Tuning a minibinder against a bacterial metallo-beta-lactamase domain protein

The starting design was a 64-residue minibinder that laid five strands against a bacterial metallo-beta-lactamase domain-containing protein.

Target: MHFRLLVAHEIDRPGLVLRNADVTVTAARVRHPPIEQAYAFRFDTADRSIVVSGDTTYSPELIELSRGADVLIHEILYEPGIDRLLARVPNAVTLRKHMMDSHTVPEDVGRVATAAGVKTLVLSRFVPGDDDSITDAMWTDGVRRHYGGPVVVGRDLMEI

Starting design: DDIILHRDDDGKSIITLRFSDRGHGSHLRIVLIIDDDDHDIFLYLYRDDDEEFSFIYLHPDLER

Predicted complex (target, then binder):
Amino acid sequence: MHFRLLVAHEIDRPGLVLRNADVTVTAARVRHPPIEQAYAFRFDTADRSIVVSGDTTYSPELIELSRGADVLIHEILYEPGIDRLLARVPNAVTLRKHMMDSHTVPEDVGRVATAAGVKTLVLSRFVPGDDDSITDAMWTDGVRRHYGGPVVVGRDLMEI
Amino acid sequence: DDIILHRDDDGKSIITLRFSDRGHGSHLRIVLIIDDDDHDIFLYLYRDDDEEFSFIYLHPDLER
């Protein structure tokens, strides 16, 4: 049984979002053109630090936000899956460029995780989504070229 | 279990973070929702034993 009071905050800039006795929430502006208000979030508690990338292409800002974090939860784009997805659309060249400009390929996810020195990498928000032909190895092979720490390939309703 | 990943039928990604309270029985929960269609972000922060939560949001198609 719960009574709830709503307290609302709108994000309009990078930096400190919220600090209370339990958590500090910090935002960094990431790179998802043409959207300018794209953010990653860092959550610091006495227990753990967790970063969520949001949707972004390779982002030096995310590397800085993620420095030393216990967990980085990062989106990931698999190019061959995109090429299959786009094989049947009329504006494929333009759409492909947009997707590549706004998402991160596996090698770059690995570069981010390594440069930030994160302790565990979690892959979530897959592009393309819902493509059962893309195996865990296909998501992780490029990541592994640059990152040697633990990698979890996120699944629906997975607890980590 | 500290992190729960979920993708709902509408294409929203829901990430639930649970942080243990050292020496207490309550947990801090953070629910982050990322909408695939309009790239909206919603963030709910609350404790299990509290009647209040914080709501943080972003509509990225609006300049701020």

The binder's first strand paired with target residues L157 to I160, and its fifth with target residues V7 to I11. The strands between them rested hydrophobic side chains on the target's F41, F43, I50, V52 and I73, with salt bridges to D22, R48 and R125 around the edges. Each step made a few substitutions in the best design so far, called the parent sequence, and was compared with it. All the structures and binding outcomes here were predicted by computer, and none was measured.

The first step changed D to M at position 1 and I to F at position 56, and predicted affinity increased. On the fifth strand, binder F56 covered the same target residues as the isoleucine had: H9, I11, V17 and L18. A larger ring may have filled this mostly greasy patch better. Binder M1, like the aspartate before it, only brushed the target. Neither could be credited alone, and both entered the parent sequence.

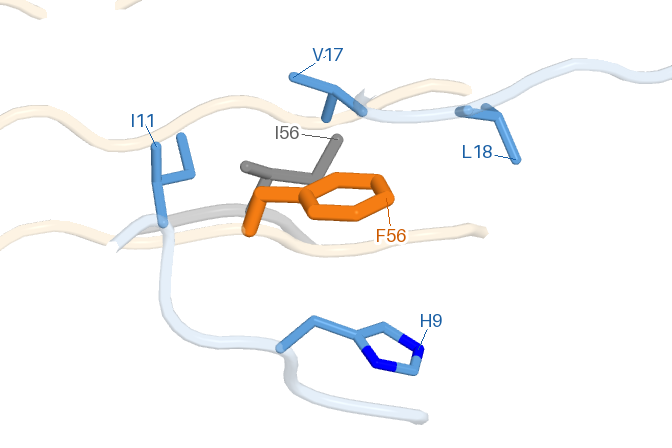
I to F at position 56 beside target H9, I11, V17 and L18, with the old side chain gray, the new one orange and the target's residues blue. Dashes in these pictures mark polar contacts in a single prediction; a bond that most other predictions lack is treated as absent in the text.

Next came L to V at position 43, E to R at position 51 and Y to F at position 57, which together were expected to hurt. Binder V43 still reached target F43, though with less bulk, and binder F57 kept its backbone pairing but lost touch with target A8. New contacts from binder R51 to target M1 and R4 apparently did not compensate. The parent sequence stayed.

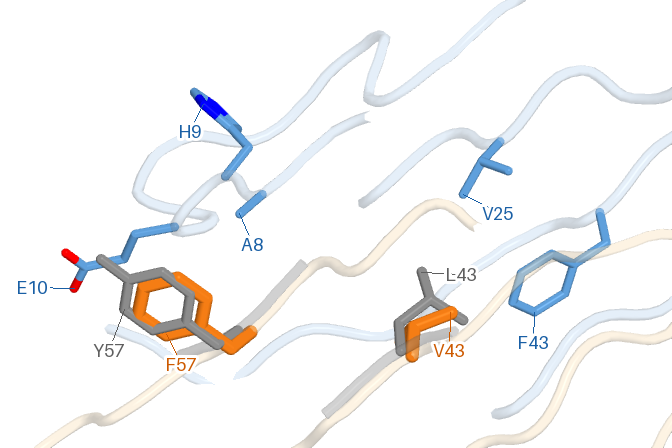
Y to F at position 57 and L to V at position 43, with target A8, H9, E10, V25 and F43.

With R to P at position 7 and I to L at position 15, predicted affinity fell sharply. Binder R7 had made a backbone hydrogen bond to target D156. That bond vanished, as did the one from neighboring binder H6. Proline lacks a backbone NH and fits poorly in paired strands, making it a likelier cause than binder L15, which kept target V52 and added I73.

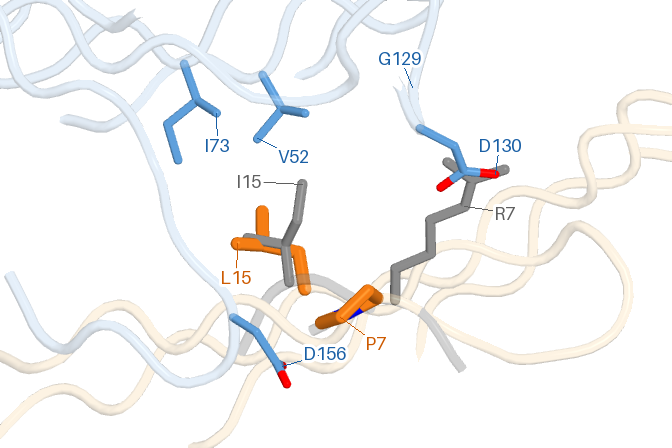
I to L at position 15 and R to P at position 7, with target V52, I73, G129, D130 and D156.

The following step combined L to E at position 32, I to V at position 34 and Y to F at position 57. Predicted affinity dropped steeply, and the binder could no longer be placed reliably on the target. In the parent sequence, binder L32 had sat against target F41 and V52, and binder I34 against target R125. Burying a charge in that hydrophobic center was the most plausible problem, though there were no trustworthy new contacts to check.

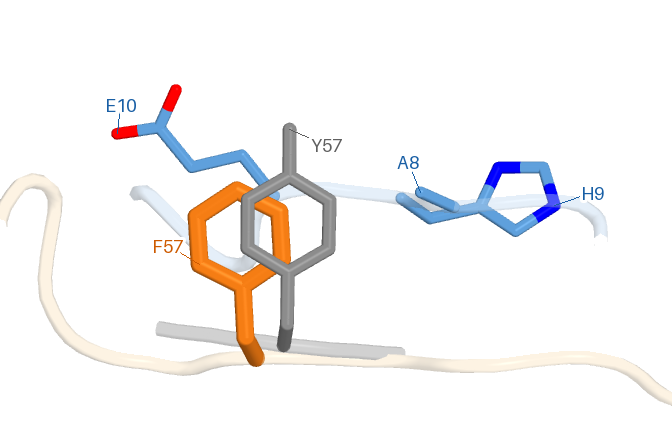
Y to F at position 57, with target A8, H9 and E10.

Changing H to A at position 39, F to Y at position 53 and F to L at position 55 lowered predicted affinity. Binder A39 was too short to keep the histidine's hold on target I35. Binder Y53 gained hydrogen bonds to target R4, L5 and V7, and binder L55 kept its strand pairing and added target L6. Extra contacts did not make a better design here, and the set was dropped.

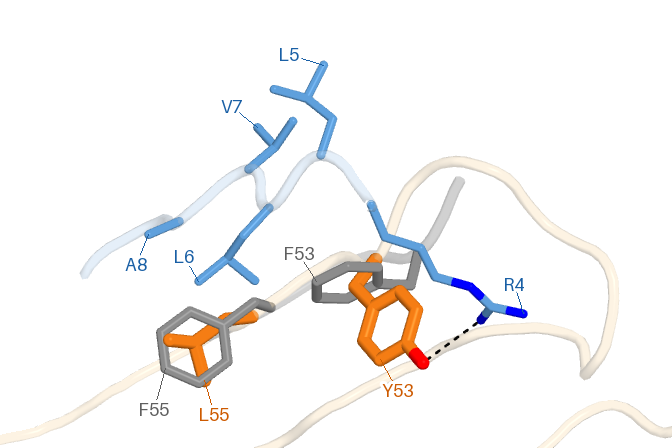
F to Y at position 53 and F to L at position 55, with target R4, L5, L6, V7 and A8.

M to Q at position 1, paired with I to F at position 3, was expected to hurt. Binder I3 had nestled among target I50, V71 and I73. The phenylalanine kept I73 but traded the others for V122 and I160, suggesting that the rigid ring sat differently in a pocket suited to a branched side chain. Binder Q1 also settled against target I160, so the effects could not be separated.

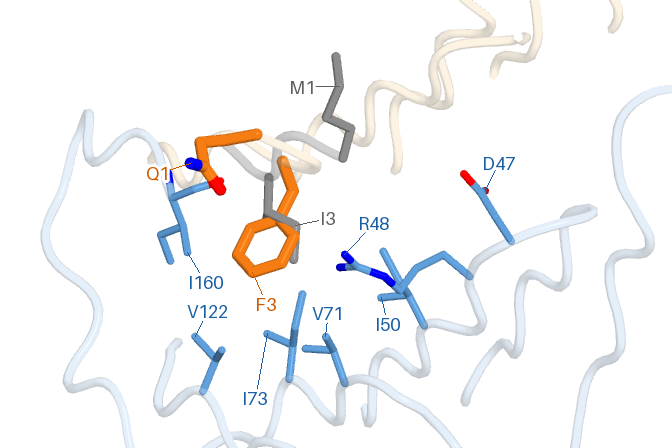
I to F at position 3 and M to Q at position 1, with target D47, R48, I50, V71, I73, V122 and I160.

Predicted affinity decreased when two loop substitutions were made together, D to L at position 36 and E to D at position 51. Binder L36 could lean on target R125 but could not replace the aspartate's salt bridge, and binder S13 and I34 lost contacts with that arginine too. This loosening probably outweighed the backbone hydrogen bond that binder D51 gained to target R4.

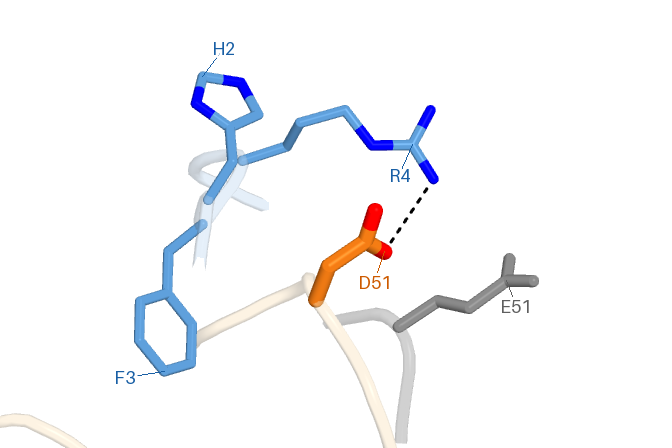
E to D at position 51, with target H2, F3 and R4.

Another step brought L to I at position 43, L to V at position 58 and L to Y at position 62, and these were expected to help. Binder I43 touched target F41 as well as F43, while binder V58 kept the leucine's contacts with target I11, Q37 and Y39. Both new residues are beta-branched, a shape that favors strands and may have steadied the sheet. Position 62 had no lasting target contact either way. All three were carried forward.

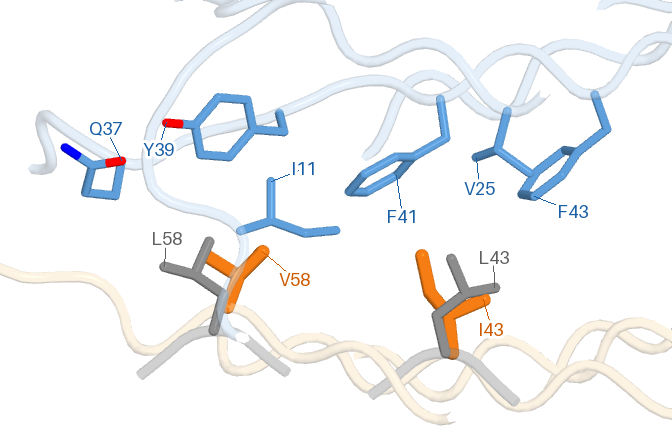
L to V at position 58 and L to I at position 43, with target I11, V25, Q37, Y39, F41 and F43.

F to V at position 19 and Y to T at position 62 left predicted affinity about the same. The smaller binder V19 kept target T45 but let go of R48 and I50, and binder T62 found no steady partner. Neither ring seemed essential, but with no gain the parent sequence stood.

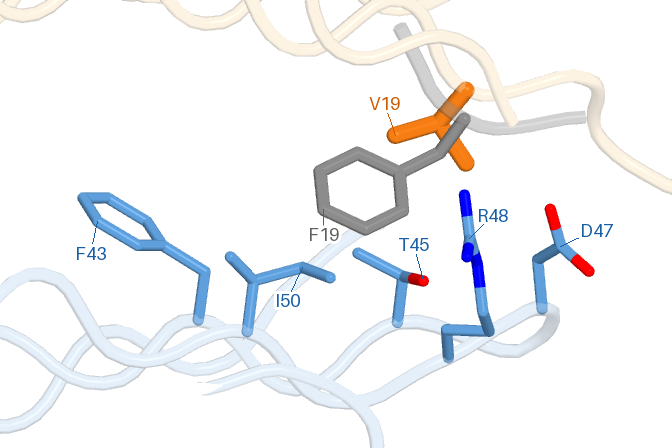
F to V at position 19, with target F43, T45, D47, R48 and I50.

Trying E to P at position 52 with F to Y at position 55 made little predicted difference. Binder P52 gave up a salt bridge to target R4 but stayed against L6. Binder Y55 preserved the contact with target A8 and the backbone bond to H9. This proline fell in a loop, which may explain why it was tolerated. Neither substitution was kept.

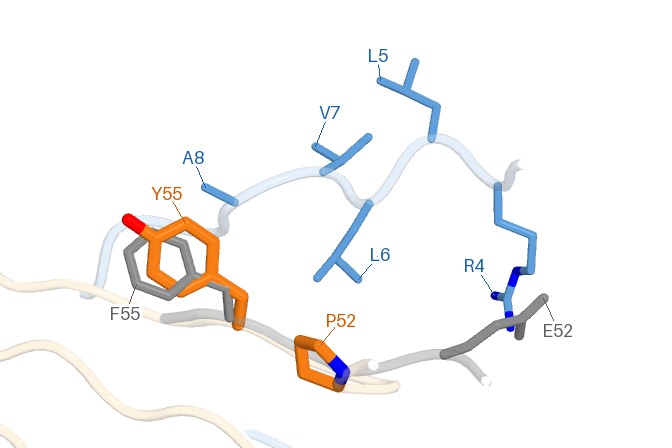
F to Y at position 55 and E to P at position 52, with target R4, L5, L6, V7 and A8.

The combination of F to N at position 53 and P to E at position 60 was expected to hurt. Binder F53 had lain across target F3, R4 and L5, whereas the small, polar asparagine made only a backbone bond to V7. Binder E60 stayed on target I35 and gained a hydrogen bond to Q37, but brought its charge close to target E36. Lost packing and repulsion could both have contributed.

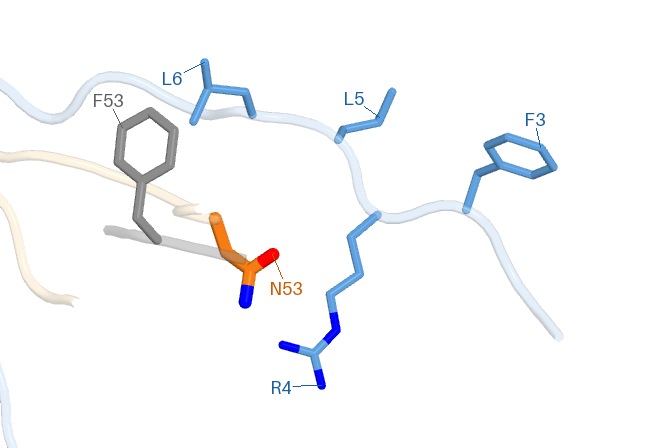
F to N at position 53, with target F3, R4, L5 and L6.

After D to I at position 2, Y to H at position 57 and P to A at position 60, predicted affinity held level, and the parent sequence remained. Binder I2 replaced a like-charge encounter with target E159 by packing against it. Binder H57 kept the backbone bonds to target H9 and I11 without the tyrosine's side-chain contacts, and binder A60 only grazed target I35. Small gains and losses may have canceled.

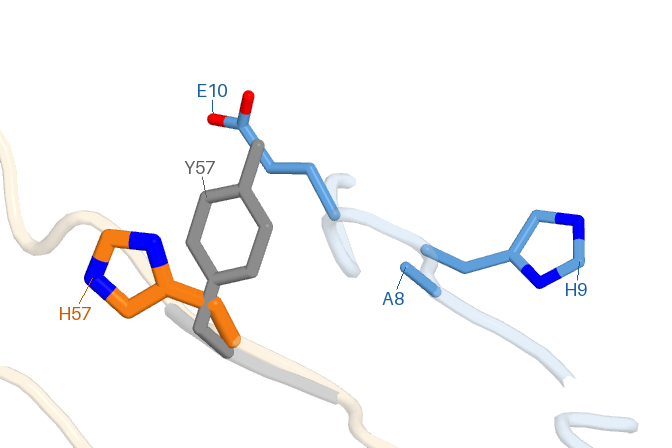
Y to H at position 57, with target A8, H9 and E10.

D to E at position 21 and Y to F at position 46 were expected neither to help nor to hurt, and were left behind. Binder E21 still held a negative charge near target D22, and binder F46 still rested on target F3. The chemistry had hardly changed, and the tyrosine hydroxyl appeared dispensable.

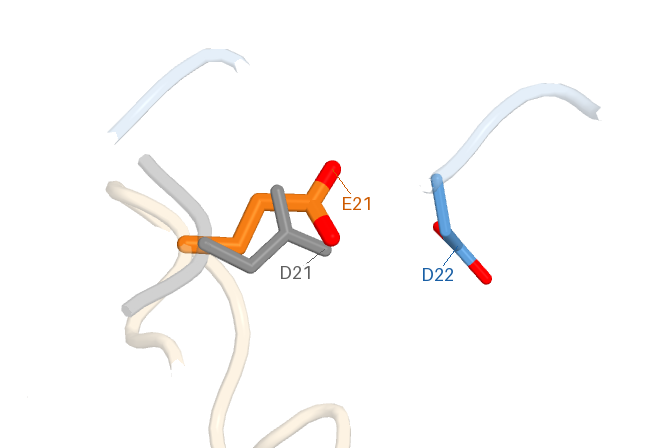
D to E at position 21, with target D22.

Then R to E at position 7 was tried with L to V at position 32, and predicted affinity barely moved. Binder E7 kept the backbone bond to target D156 despite its reversed charge near D130. Binder V32 lost target V52 but stayed on F43. Set against the earlier proline and glutamate, this suggested that position 7 mainly needed an ordinary backbone and position 32 a nonpolar side chain. The parent sequence was retained.

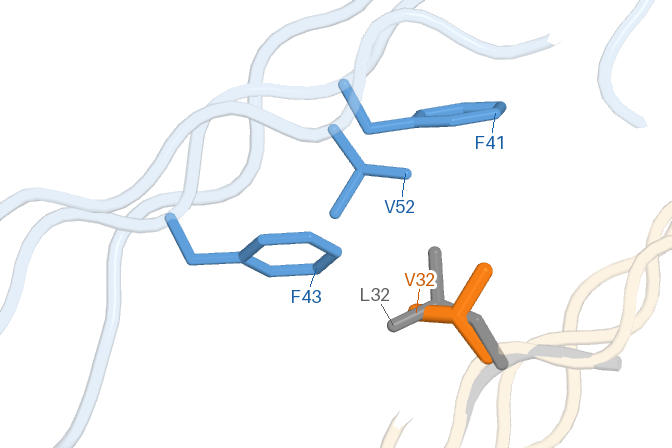
L to V at position 32, with target F41, F43 and V52.

A step with R to Y at position 22, F to Y at position 53 and Y to R at position 57 decreased predicted affinity. Binder Y22 found new contacts with target T45, A46 and D47, and binder Y53 matched those of the phenylalanine. The clearest loss was at binder R57, which kept its backbone bonds but no longer lay against target A8, H9 and E10.

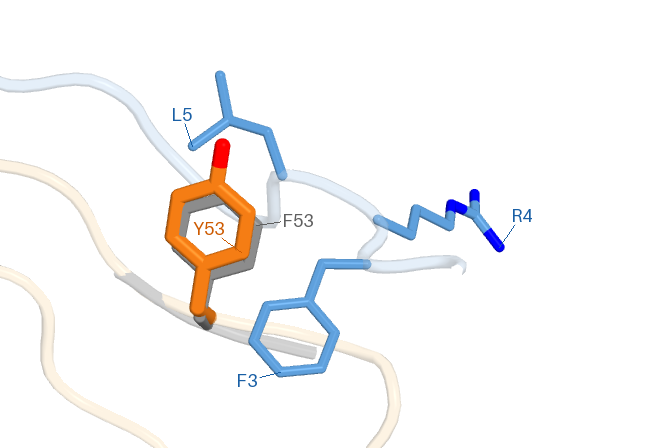
F to Y at position 53, with target F3, R4 and L5.

Y to F at position 46 together with Y to R at position 57 was expected to hurt. Binder F46 stayed on target F3 and had been part of a neutral step, which pointed to the arginine. It again shed the tyrosine's packing, but so had histidine with no overall cost, so the contacts did not fully explain the result. Arginine's charge or flexibility may have mattered.

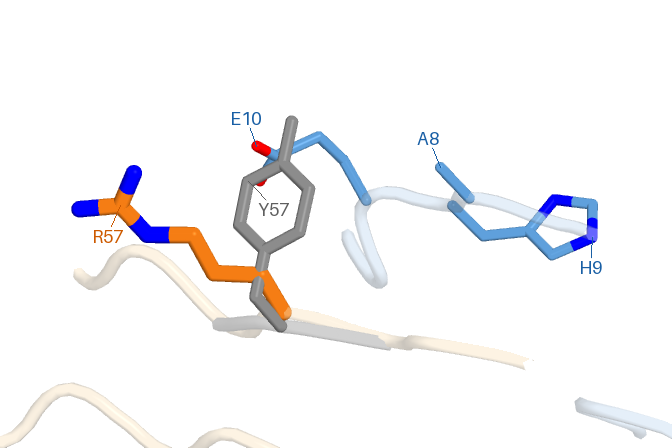
Y to R at position 57, with target A8, H9 and E10.

Substituting L to I at position 45 and D to L at position 61 raised predicted affinity. The contacts offered no clear reason: binder I45 skimmed target L18, V23 and V25 just as the leucine had, and position 61 had no stable target contact before or after. Isoleucine's preference for strands, or one less negative charge on an acidic binder, may have helped. Both joined the parent sequence.

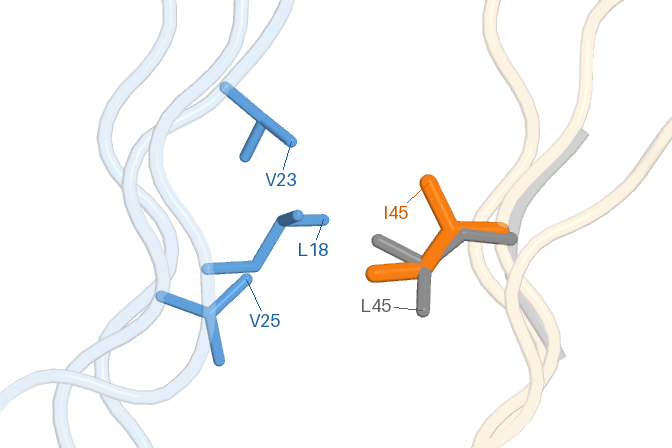
L to I at position 45, with target L18, V23 and V25.

With D to K at position 2 and L to I at position 28, predicted affinity was essentially unchanged. Binder K2 turned a repulsion with target E159 into a salt bridge, and binder I28 stayed against target D22. Charge pairs at an exposed edge often add little because water competes for them. The pair was not adopted.

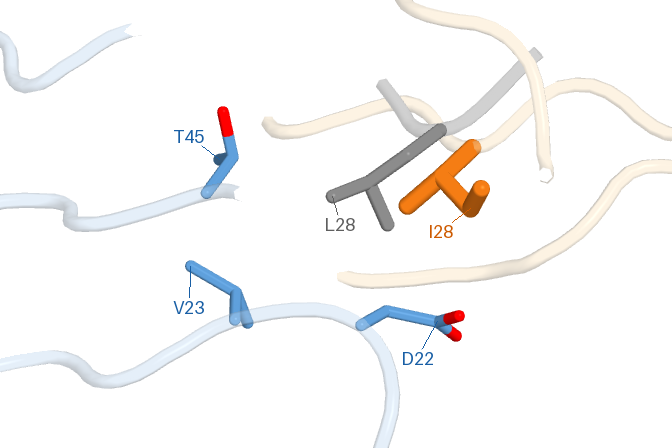
L to I at position 28, with target D22, V23 and T45.

I to N at position 30 and F to Y at position 56 were together expected to hurt. Binder I30 had pressed on target F43, and the polar asparagine lost that contact. Binder Y56 kept target H9, I11, V17 and L18, though its hydroxyl might have been unwelcome there. The gap in the hydrophobic center seemed the likelier cause, and the parent sequence stayed.

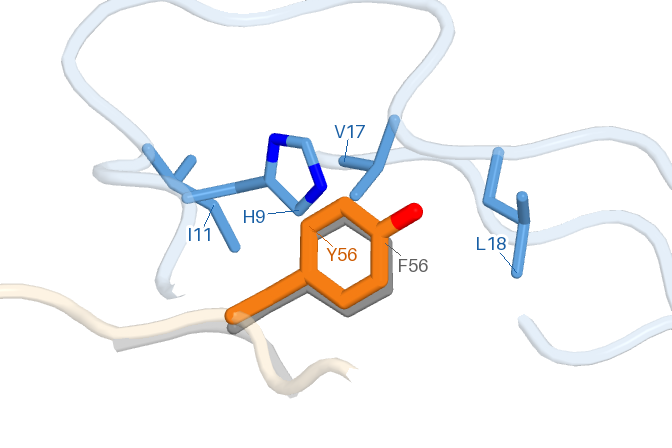
F to Y at position 56, with target H9, I11, V17 and L18.

The best design overall carried M1, I43, I45, F56, V58, L61 and Y62. Its predicted affinity was far higher than the starting design's, and its modelled interface was a confident one.

Final design: MDIILHRDDDGKSIITLRFSDRGHGSHLRIVLIIDDDDHDIFIYIYRDDDEEFSFFYVHPLYER

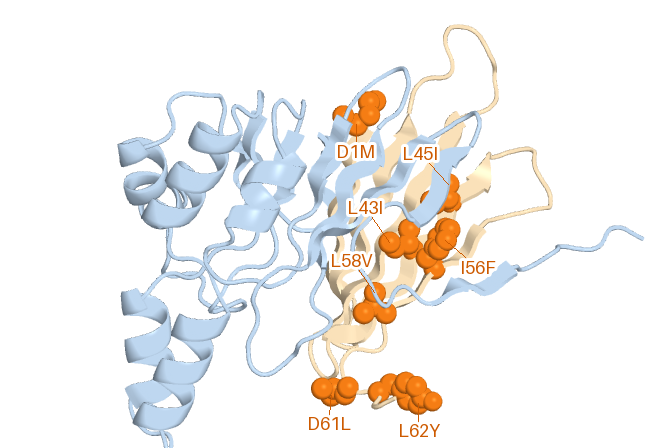
The whole final complex, with the target pale blue, the binder pale orange and the side chains that differ from the start as orange spheres.

Taken together, the predictions favored a binder that paired with the target at both edges of its sheet, through positions 3 to 7 along target D156 to I160 and positions 55 to 57 along target V7 to I11. Between them, they favored nonpolar side chains at binder positions 3, 15, 17, 30, 32, 41 and 43, covering target F41, F43, I50, V52 and I73. The preferred binder had isoleucine at 3, 43 and 45, phenylalanine at 53 and 56, tyrosine at 57, valine at 58 and an aspartate at 36 facing target R125. Binder positions 2, 19, 21, 28, 46, 52 and 62 looked forgiving.

The predictions argued against proline at binder position 7, charged or polar residues at 30 and 32, arginine at 57 and loss of the salt bridge at 36. Since substitutions always came in groups, each of these preferences remained an inference.